User: An arginine stands among leucines on a helix of my target, the head-tail connector protein from Thauera, or possibly one domain of it. How does this nanobody meet it?

Target: MSPSLTDLKAFLRVTHDDDDALLTRLMGSALREALAWMDDARLPAVPGPAVEVDLPEDVVQGAFLLVQADYDGDPAKREGYRKAACSLLRPYSKVL

Starting nanobody: QVQLQESGGGLVQAGGSLRLSCAASERTDSIKYTGWFRQGPGKEREFAAAINWSGENTYYADSVKGRFTISRDNDKNTVYLQMNSLKPDDTAVYYCAASLDDYPRLVSYEVLYDYWGQGTQVTVSS

Computed backbone of the complex, before any changes:
Amino acid sequence: MSPSLTDLKAFLRVTHDDDDALLTRLMGSALREALAWMDDARLPAVPGPAVEVDLPEDVVQGAFLLVQADYDGDPAKREGYRKAACSLLRPYSKVL
Amino acid sequence: QVQLQESGGGLVQAGGSLRLSCAASERTDSIKYTGWFRQGPGKEREFAAAINWSGENTYYADSVKGRFTISRDNDKNTVYLQMNSLKPDDTAVYYCAASLDDYPRLVSYEVLYDYWGQGTQVTVSS
């Protein structure tokens, strides 16, 4: 299953709906950023044609940390969130 | 800019069939995937099916596999969703969506779809 806005809001501890459009946009941006760094050969193999494949949980969590970096609004924490995201994404990265 | 228009929705009895159409403006170099998503009453929108630009790869959610068939018409830049053996649980607004990015493992990820139609209602009565 793909990550949902509900899962992202739970990760961020957001309990209101006022930022749903913003969070959706940030999640799309975070996934595109993570995918730009990843080597397709390091993602789990698709077991056959026309089979839906979930992303690894650590890739999803890495994307959520990228969202948190932009959503939190605290510049002092931003680099820490991004470093944590990179650590989770590194096993799948094109660049070693 | 891509514009998408769904058609073919309606009311059908359980066990029946419907064929949905999604017509897209001509931008063959821009669209990599066309997908169908659906939102039932009180539910989050969920992936149903997708097809890549060439038509060689099709993708289905487990809930519709074997009953729904996605296809495309090369001459008219139109994508179809043939829905057979319909169940009341298939009742939903069905949305056509287009992605400009080539992420074949991630066709079910609605946040990666750039353009969306307005939706067409499918109602399956028991």
């Amino acid at each position: 299953m793909s990550p949902s806005l509900t899962d992202l809001k739970a990760f961020l501890r957001v309990t209101h709906d006022d930022d749903d459009a913003l969070l959706t946009r940030l999640m799309g941006s975070a996934l595109r950023e993570a995918l730009a760094w990843m080597d397709d050969a390091r993602l789990p193999a698709v077991p056959g044609p026309a089979v839906e494949v979930d992303l690894p949980e650590d890739v999803v969590q890495g994307a959520f940390l990228l969202v948190q970096a932009d959503y939190d609004g605290d510049p002092a924490k931003r680099e820490g969130y991004r470093k944590a995201a990179c650590s989770l994404l590194r096993p799948y990265s094109k660049v070693l | 800019q891509v514009q998408l228009q769904e058609s073919g929705g309606g009311l059908v009895q359980a066990g029946g069939s419907l064929r949905l159409s999604c017509a897209a403006s001509e931008r063959t170099d821009s669209i990599k995937y066309t997908g169908w998503f659906r939102q039932g009453p009180g539910k989050e929108r969920e992936f149903a099916a997708a097809i890549n630009w060439s038509g060689e790869n099709t993708y289905y959610a487990d809930s519709v596999k074997g009953r729904f068939t996605i296809s495309r018409d090369n001459d008219k830049n139109t994508v179809y969703l043939q829905m057979n053996s319909l169940k009341p649980d298939d009742t939903a607004v069905y949305y056509c969506a287009a992605s400009l990015d080539d992420y074949p493992r991630l066709v079910s990820y609605e946040v990666l779809y750039d353009y969306w139609g307005q939706g067409t209602q499918v109602t399956v009565s028991s």

Advisor: Every structure and outcome here is computed, and none is measured. Numbering is sequential along each chain, without an antibody scheme.

That arginine, the target's Arg32, forms salt bridges with Asp101 and Asp114 in the binder's CDR3. Other CDR3 residues lie against the target's helices, its N-terminus and the long loop running through Leu55. Each variant is compared with the parent, meaning the best design so far.

User: Gain, loss or no change from S108D, Y109H and D114S, all in CDR3?

Advisor: A predicted loss, so the parent stays. Ser108 lies against the target's Glu52, where aspartate would bring like charges together. Tyr109 covers the target's Ser2, Pro3, Leu31 and Leu55 and hydrogen-bonds to the Leu55 backbone, while Asp114 pairs with Arg32. The variant has no reliable pose, and any of these changes could be responsible.

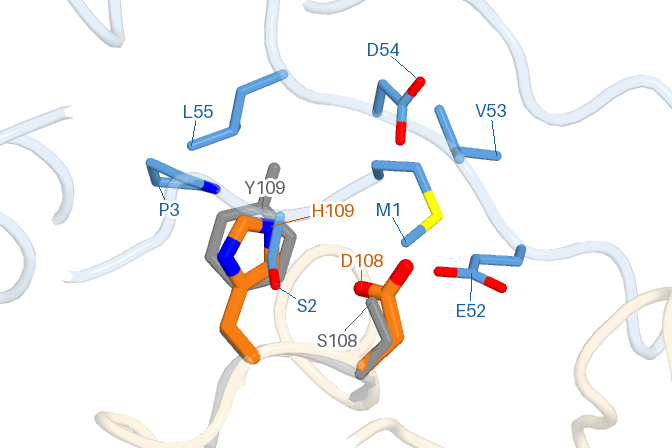
Y109H and S108D laid onto the parent's pose near the target's Pro3, Glu52 and Leu55, with old side chains gray, new ones orange and target residues blue. Dashes in these pictures mark polar contacts in a single prediction; the text follows the consensus of the predictions, so the two can differ.

User: Does T58W in CDR2, together with Y109V, weaken the binder's hold?

Advisor: No, the predicted hold is firmer, and this becomes the parent. Thr58 only grazes the target's Ala50, whereas tryptophan rests on Pro49, and aromatic rings suit proline's nonpolar face. Val109 keeps only the contact with the target's Pro3. The tryptophan may outweigh that shrinkage, but neither substitution is tested alone.

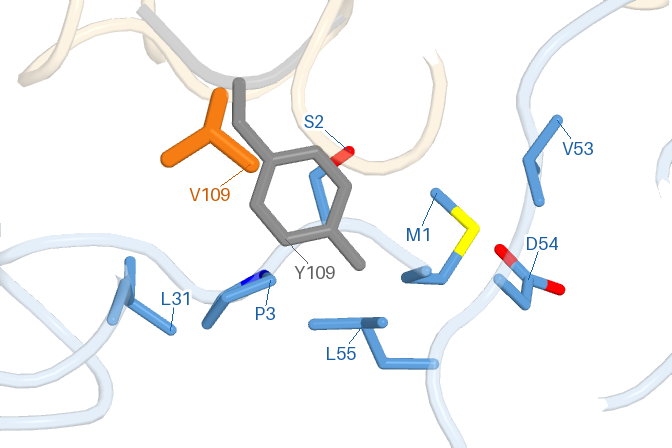
Y109V beside the target's Ser2, Pro3, Leu31 and Leu55.

User: Judge the variant with D101L and R105L in CDR3: does binding drop?

Advisor: Yes, predicted binding drops sharply. Asp101 pairs with the target's Arg32. Arg105 pairs with the target's Asp40, hydrogen-bonds to the Pro44 backbone and lies along Leu43, Val46 and Val53. Leucine side chains can make none of those polar links, which may be why no dependable pose emerges.

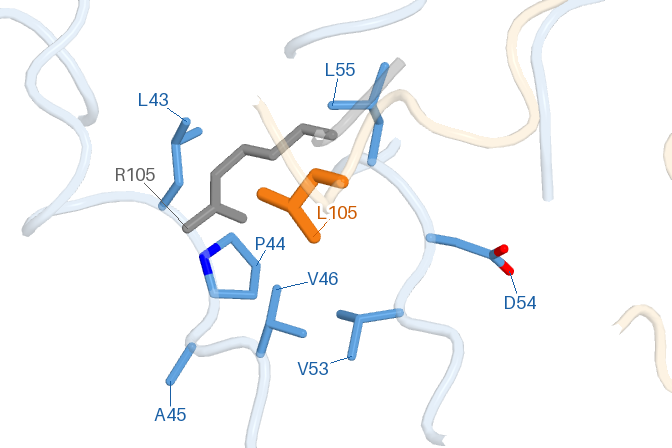
R105L near the target's Leu43, Pro44, Val46 and Val53.

User: Could R105Y alone boost affinity?

Advisor: No, it likely reduces it, and the binder's placement becomes uncertain. Tyrosine offers a nonpolar ring, but it cannot replace the salt bridge to the target's Asp40 and may fit poorly where the flexible arginine lies.

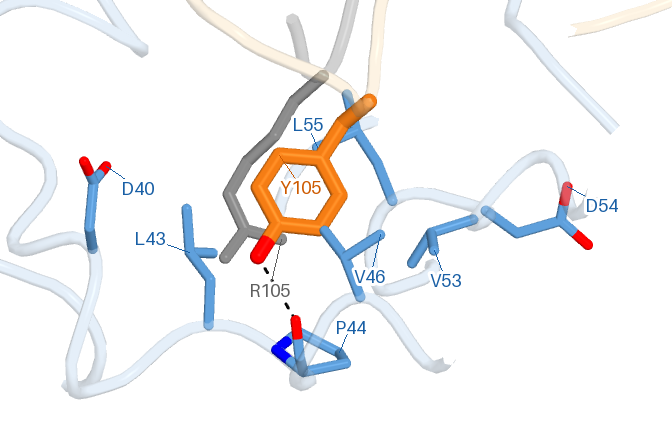
R105Y near the target's Asp40, Leu43 and Val53.

User: Gain, loss or no change from W58K with R105Y?

Advisor: A modelled loss, with no settled pose. The variant gives up the ring on the target's Pro49 as well as the arginine's polar links. Since R105Y already loses alone, this says little about lysine.

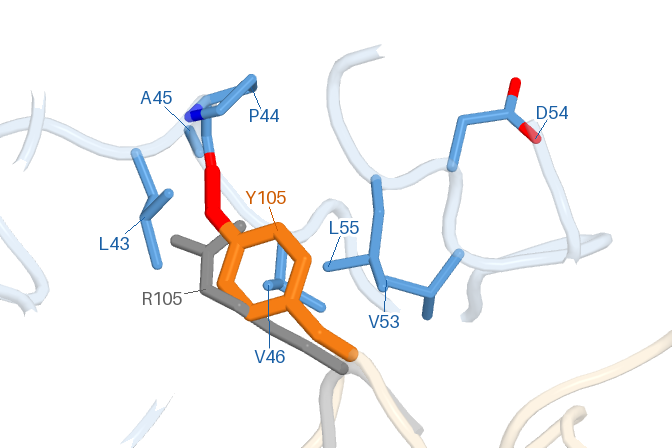
R105Y beside the target's Leu43, Pro44 and Val46.

User: Does Y59T in CDR2, with S108H, loosen the hold?

Advisor: No, it is predicted to tighten, giving a new parent. Tyr59 only brushes the target's Ala50 and Val51, while threonine sits against Glu52. His108 keeps the serine's contact with Glu52 and trades a hydrogen bond to the target's Ser2 for one to the Val53 backbone.

The pose also shifts. The binder's Glu56 and Asn57 now hydrogen-bond to the target's backbone at Gly48 and Val46, respectively, and Asn57 touches Ala45. Meanwhile the binder's Glu44, Arg105 and Val109 let go of the target's Thr6, Asp40 and Pro3. The gain may come from this reseating as much as from either side chain.

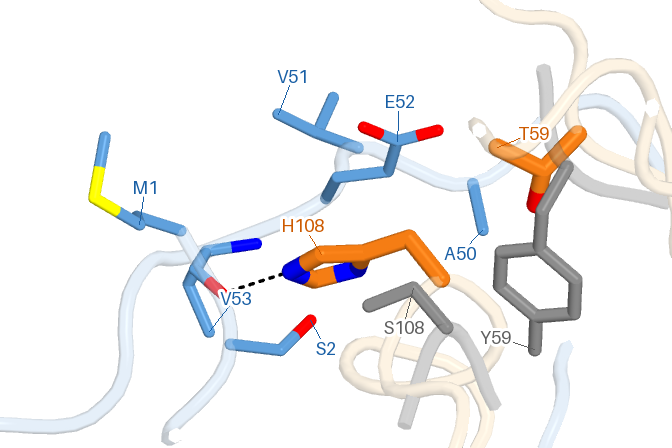
S108H and Y59T around the target's Ala50, Glu52 and Val53.

User: Judge R105Y on this parent: does binding fall?

Advisor: Yes, steeply in the prediction, and no trustworthy pose remains. Here Arg105 only lies against the target's Val53 and shares a main-chain hydrogen bond with it. Tyrosine could in principle do both, so the contacts don't explain the loss.

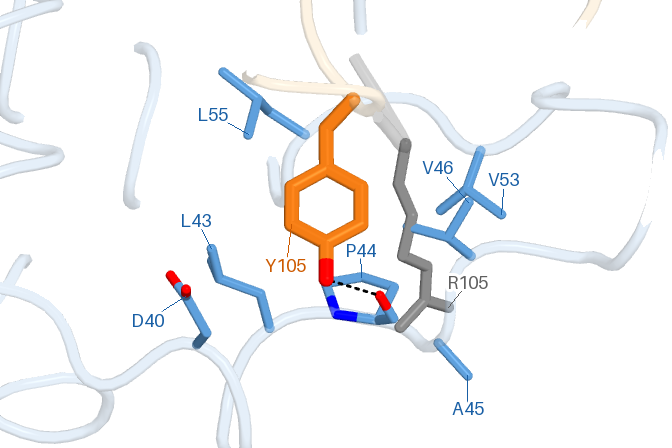
R105Y near the target's Leu43, Val53 and Leu55.

User: Could W58M, with L106F in CDR3, strengthen binding?

Advisor: No, it likely weakens it greatly, and the complex has no clear arrangement. Trp58 covers the target's Gly48 and Pro49 and bonds backbone to backbone with Ala50. Leu106 nestles among the target's Leu35, Ala41, Val53 and Leu55. Methionine lacks the flat ring, and phenylalanine may crowd that hollow, but their effects can't be separated.

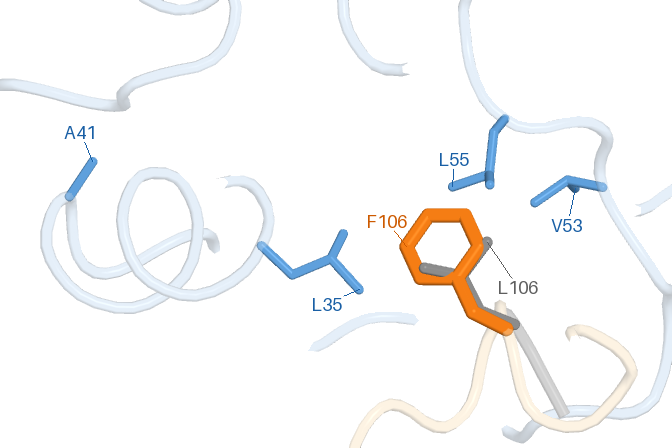
L106F among the target's Leu35, Ala41, Val53 and Leu55.

User: Gain, loss or no change from D101E and Y103F in CDR3?

Advisor: A large predicted loss, without a credible pose. Asp101 pairs with the target's Arg32, and Tyr103 rests on Leu35 and Ala41. Glutamate keeps the charge and phenylalanine keeps the ring, so exact reach or the hydroxyl may matter, though the contacts don't settle it.

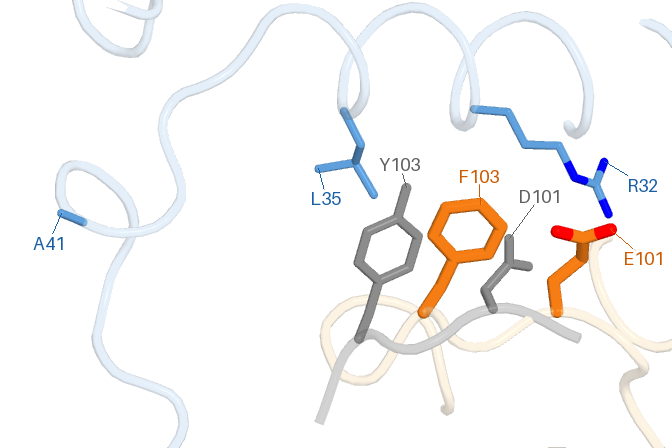
Y103F and D101E beside the target's Arg32, Leu35 and Ala41.

User: Does V111F in CDR3 reduce the hold?

Advisor: No, the computed hold is firmer, and the substitution is carried forward. Valine touches only the target's Met27, while phenylalanine also reaches Pro3, Ser4, Leu5 and Thr24. As the only change, it earns the credit, probably by filling space between the N-terminal stretch and the helix. The binder's Glu44 also regains its hydrogen bond to the target's Thr6, and Val109 meets Ser2.

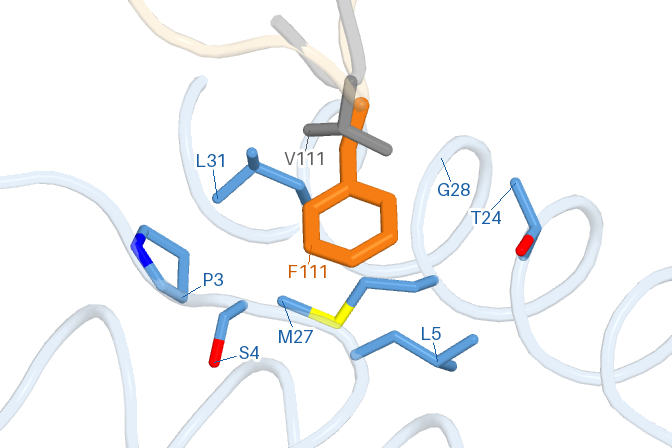
V111F among the target's Pro3, Leu5, Thr24 and Met27.

User: Judge N57Y in CDR2 with Y103I and P104H in CDR3: does binding drop?

Advisor: Yes, it is predicted to drop. Asn57 hydrogen-bonds to the target's backbone at Val46 and Gly48, whereas tyrosine just leans on Pro47. Ile103 loses the tyrosine's contact with the target's Leu35 and Ala41, and His104 touches Leu43 where proline touches Ala45. The binder's Thr59 also leaves Glu52. New contacts from Arg105 to the target's Val51 and from Phe111 to Leu31 apparently don't compensate.

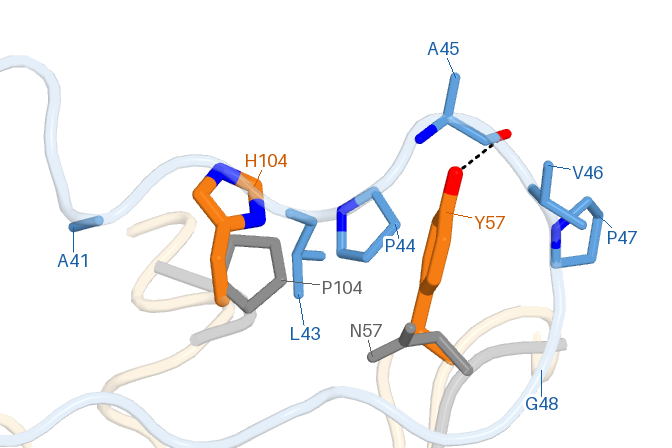
N57Y and P104H along the target's loop from Leu43 to Gly48.

User: Could W58T with R105Y raise affinity?

Advisor: No, it likely lowers it. Thr58 makes no lasting contact where tryptophan covers the target's Gly48 and Pro49, and the binder's Glu56 and Asn57 lose their bonds to Gly48 and Val46. Tyr105 keeps the link to the target's Val53 but swaps arginine's hydrogen bonds to the Leu43 and Pro44 backbone for one to Val46. Phe111 gains the target's Leu31, yet the loosening of CDR2 plausibly counts for more.

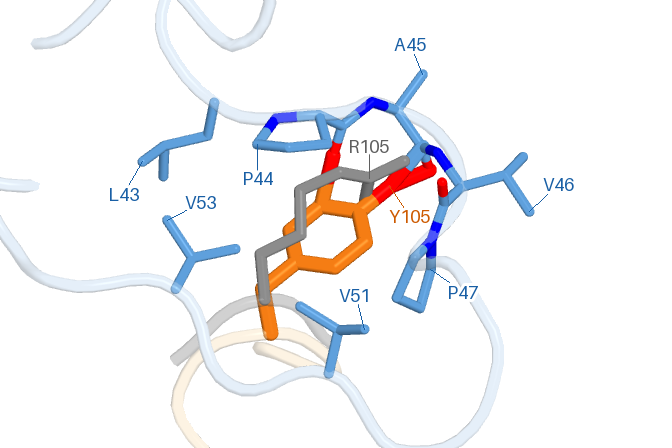
R105Y beside the target's Pro44, Val46 and Val53.

User: Gain, loss or no change from W53S in CDR2, with R105H and V109Y?

Advisor: A predicted gain, and all three enter the parent. The binder's position 53 has no stable target contact as either residue. His105 keeps the target's Leu43 and Val53 and hydrogen-bonds to the backbone of Val51 in place of Leu43 and Pro44. Tyr109 adds the target's Pro3 and a bond to the Leu55 backbone to valine's contacts with Ser2 and Leu55. The binder's His108 switches its hydrogen bond from the target's Val53 to Asp54, and Phe111 reaches Leu31. No single substitution can claim the gain, but position 105 evidently can do without arginine here.

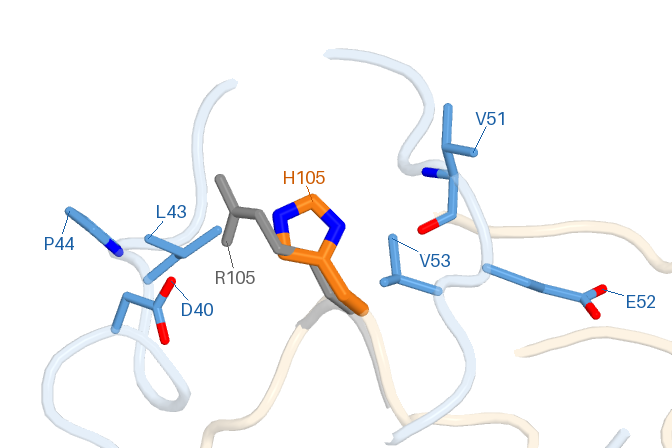
R105H near the target's Leu43, Val51 and Val53.

User: Do Y103V and Y109N weaken the hold?

Advisor: Yes, the predicted hold is much weaker, with no convincing pose. Tyr103 lies on the target's Leu35, Ala41 and Arg42 and hydrogen-bonds to Arg42, while Tyr109 spans Ser2, Pro3 and Leu55. The shorter replacements probably cannot cover the same ground, although valine at 109 does appear in earlier parents.

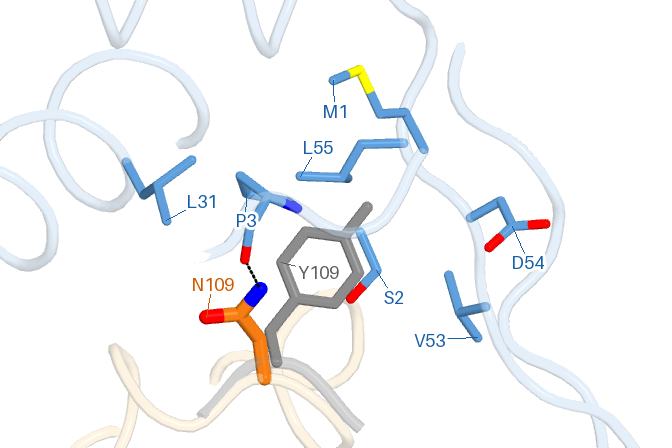
Y109N beside the target's Ser2, Pro3 and Leu55.

User: Judge P104R with L112I in CDR3: does binding decline?

Advisor: Yes, heavily in the model, and the pose is unresolved. Pro104 touches the target's Leu43 and Ala45 and may stiffen CDR3. Leu112 fits against the target's Leu31, Arg32 and Leu35, with its backbone hydrogen-bonded to Arg32. Either the flexible, charged arginine or isoleucine's branch near the backbone could upset that fit.

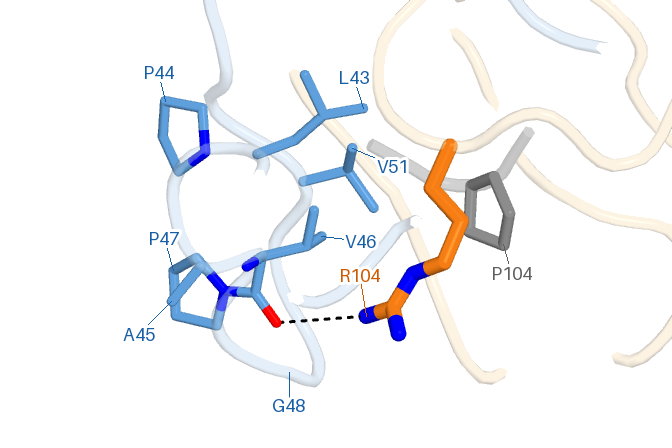
P104R near the target's Leu43, Pro44 and Ala45.

User: Could L112T and Y113L in CDR3 improve binding?

Advisor: No, they likely reduce it greatly, leaving the docking in doubt. Threonine is shorter and more polar than leucine, a poor match for the target's Leu31 and Leu35. Tyr113 only skims the target's Arg32, but it might support the shape of CDR3, so it can't be ruled out.

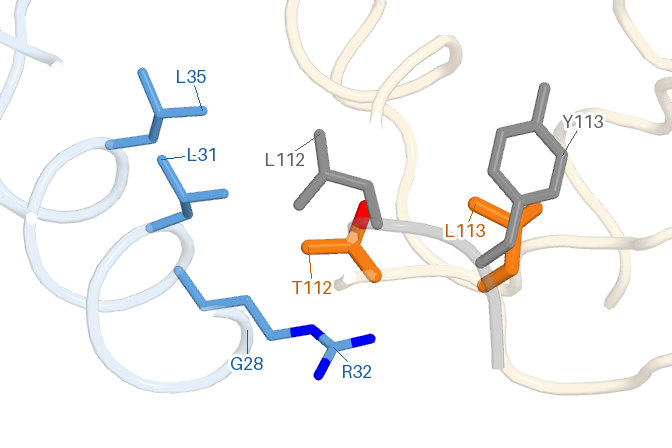
L112T and Y113L by the target's Leu31, Arg32 and Leu35.

User: Gain, loss or no change from H108Y, Y109R and L112I?

Advisor: A large computed loss, with no firm placement. His108 touches the target's Glu52 and hydrogen-bonds to Asp54, a geometry that the longer tyrosine may miss. Arg109 would put a charge by the target's Pro3 and Leu55, and Ile112 reshapes the contact with the helix. The cause could be any of them.

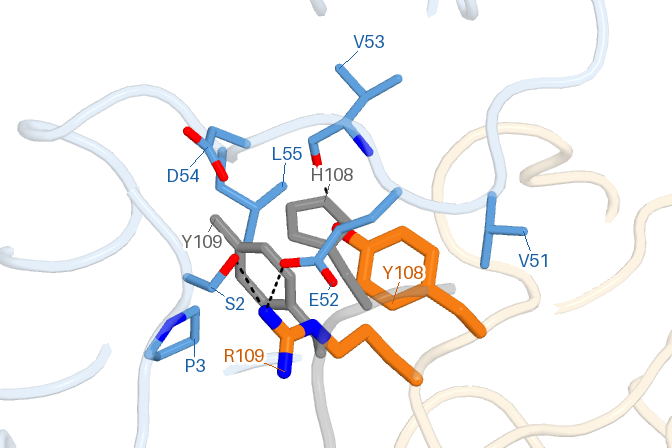
Y109R and H108Y near the target's Pro3, Glu52, Asp54 and Leu55.

User: Which design is best overall, and what does this target want?

Advisor: The best carries W53S, T58W, Y59T, R105H, S108H and V111F, with Tyr109 restored. It is predicted to bind far better than the start, with a confidently modelled interface.

Final nanobody: QVQLQESGGGLVQAGGSLRLSCAASERTDSIKYTGWFRQGPGKEREFAAAINSSGENWTYADSVKGRFTISRDNDKNTVYLQMNSLKPDDTAVYYCAASLDDYPHLVHYEFLYDYWGQGTQVTVSS

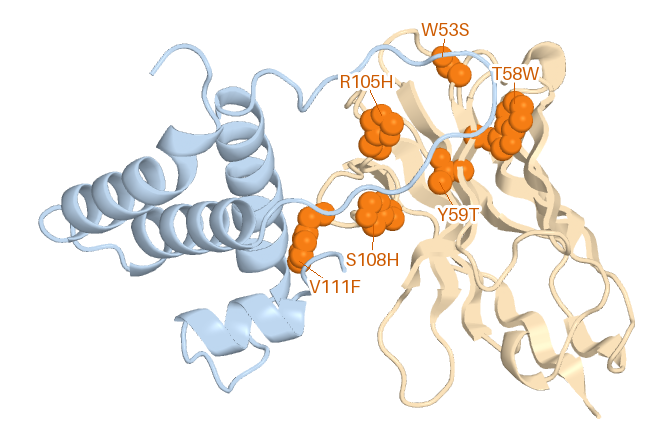
The whole final complex, with the target pale blue, the binder pale orange and side chains that differ from the start as orange spheres.

The predictions favor aspartates at the binder's 101 and 114 to meet the target's Arg32, with Leu106, Leu112 and Tyr103 on the nonpolar surface around the target's Leu35. Near the target's N-terminus they favor aromatic rings: Phe111, the only gain isolated to one substitution, and Tyr109, though valine is tolerated there.

Along the target's long loop, they favor backbone hydrogen bonds from the binder's Glu56, Asn57, Trp58 and His105, with the tryptophan ring over the target's Pro49. The binder's Pro104 lies by the target's Ala45, and His108 by the acidic Glu52 and Asp54.

They disfavor tyrosine at 105, which loses even alone. With less certainty, because these substitutions come in groups, they argue against altering the aspartates, shrinking Trp58, replacing Tyr103, putting an acid at 108, or changing the shape of Leu106 and Leu112.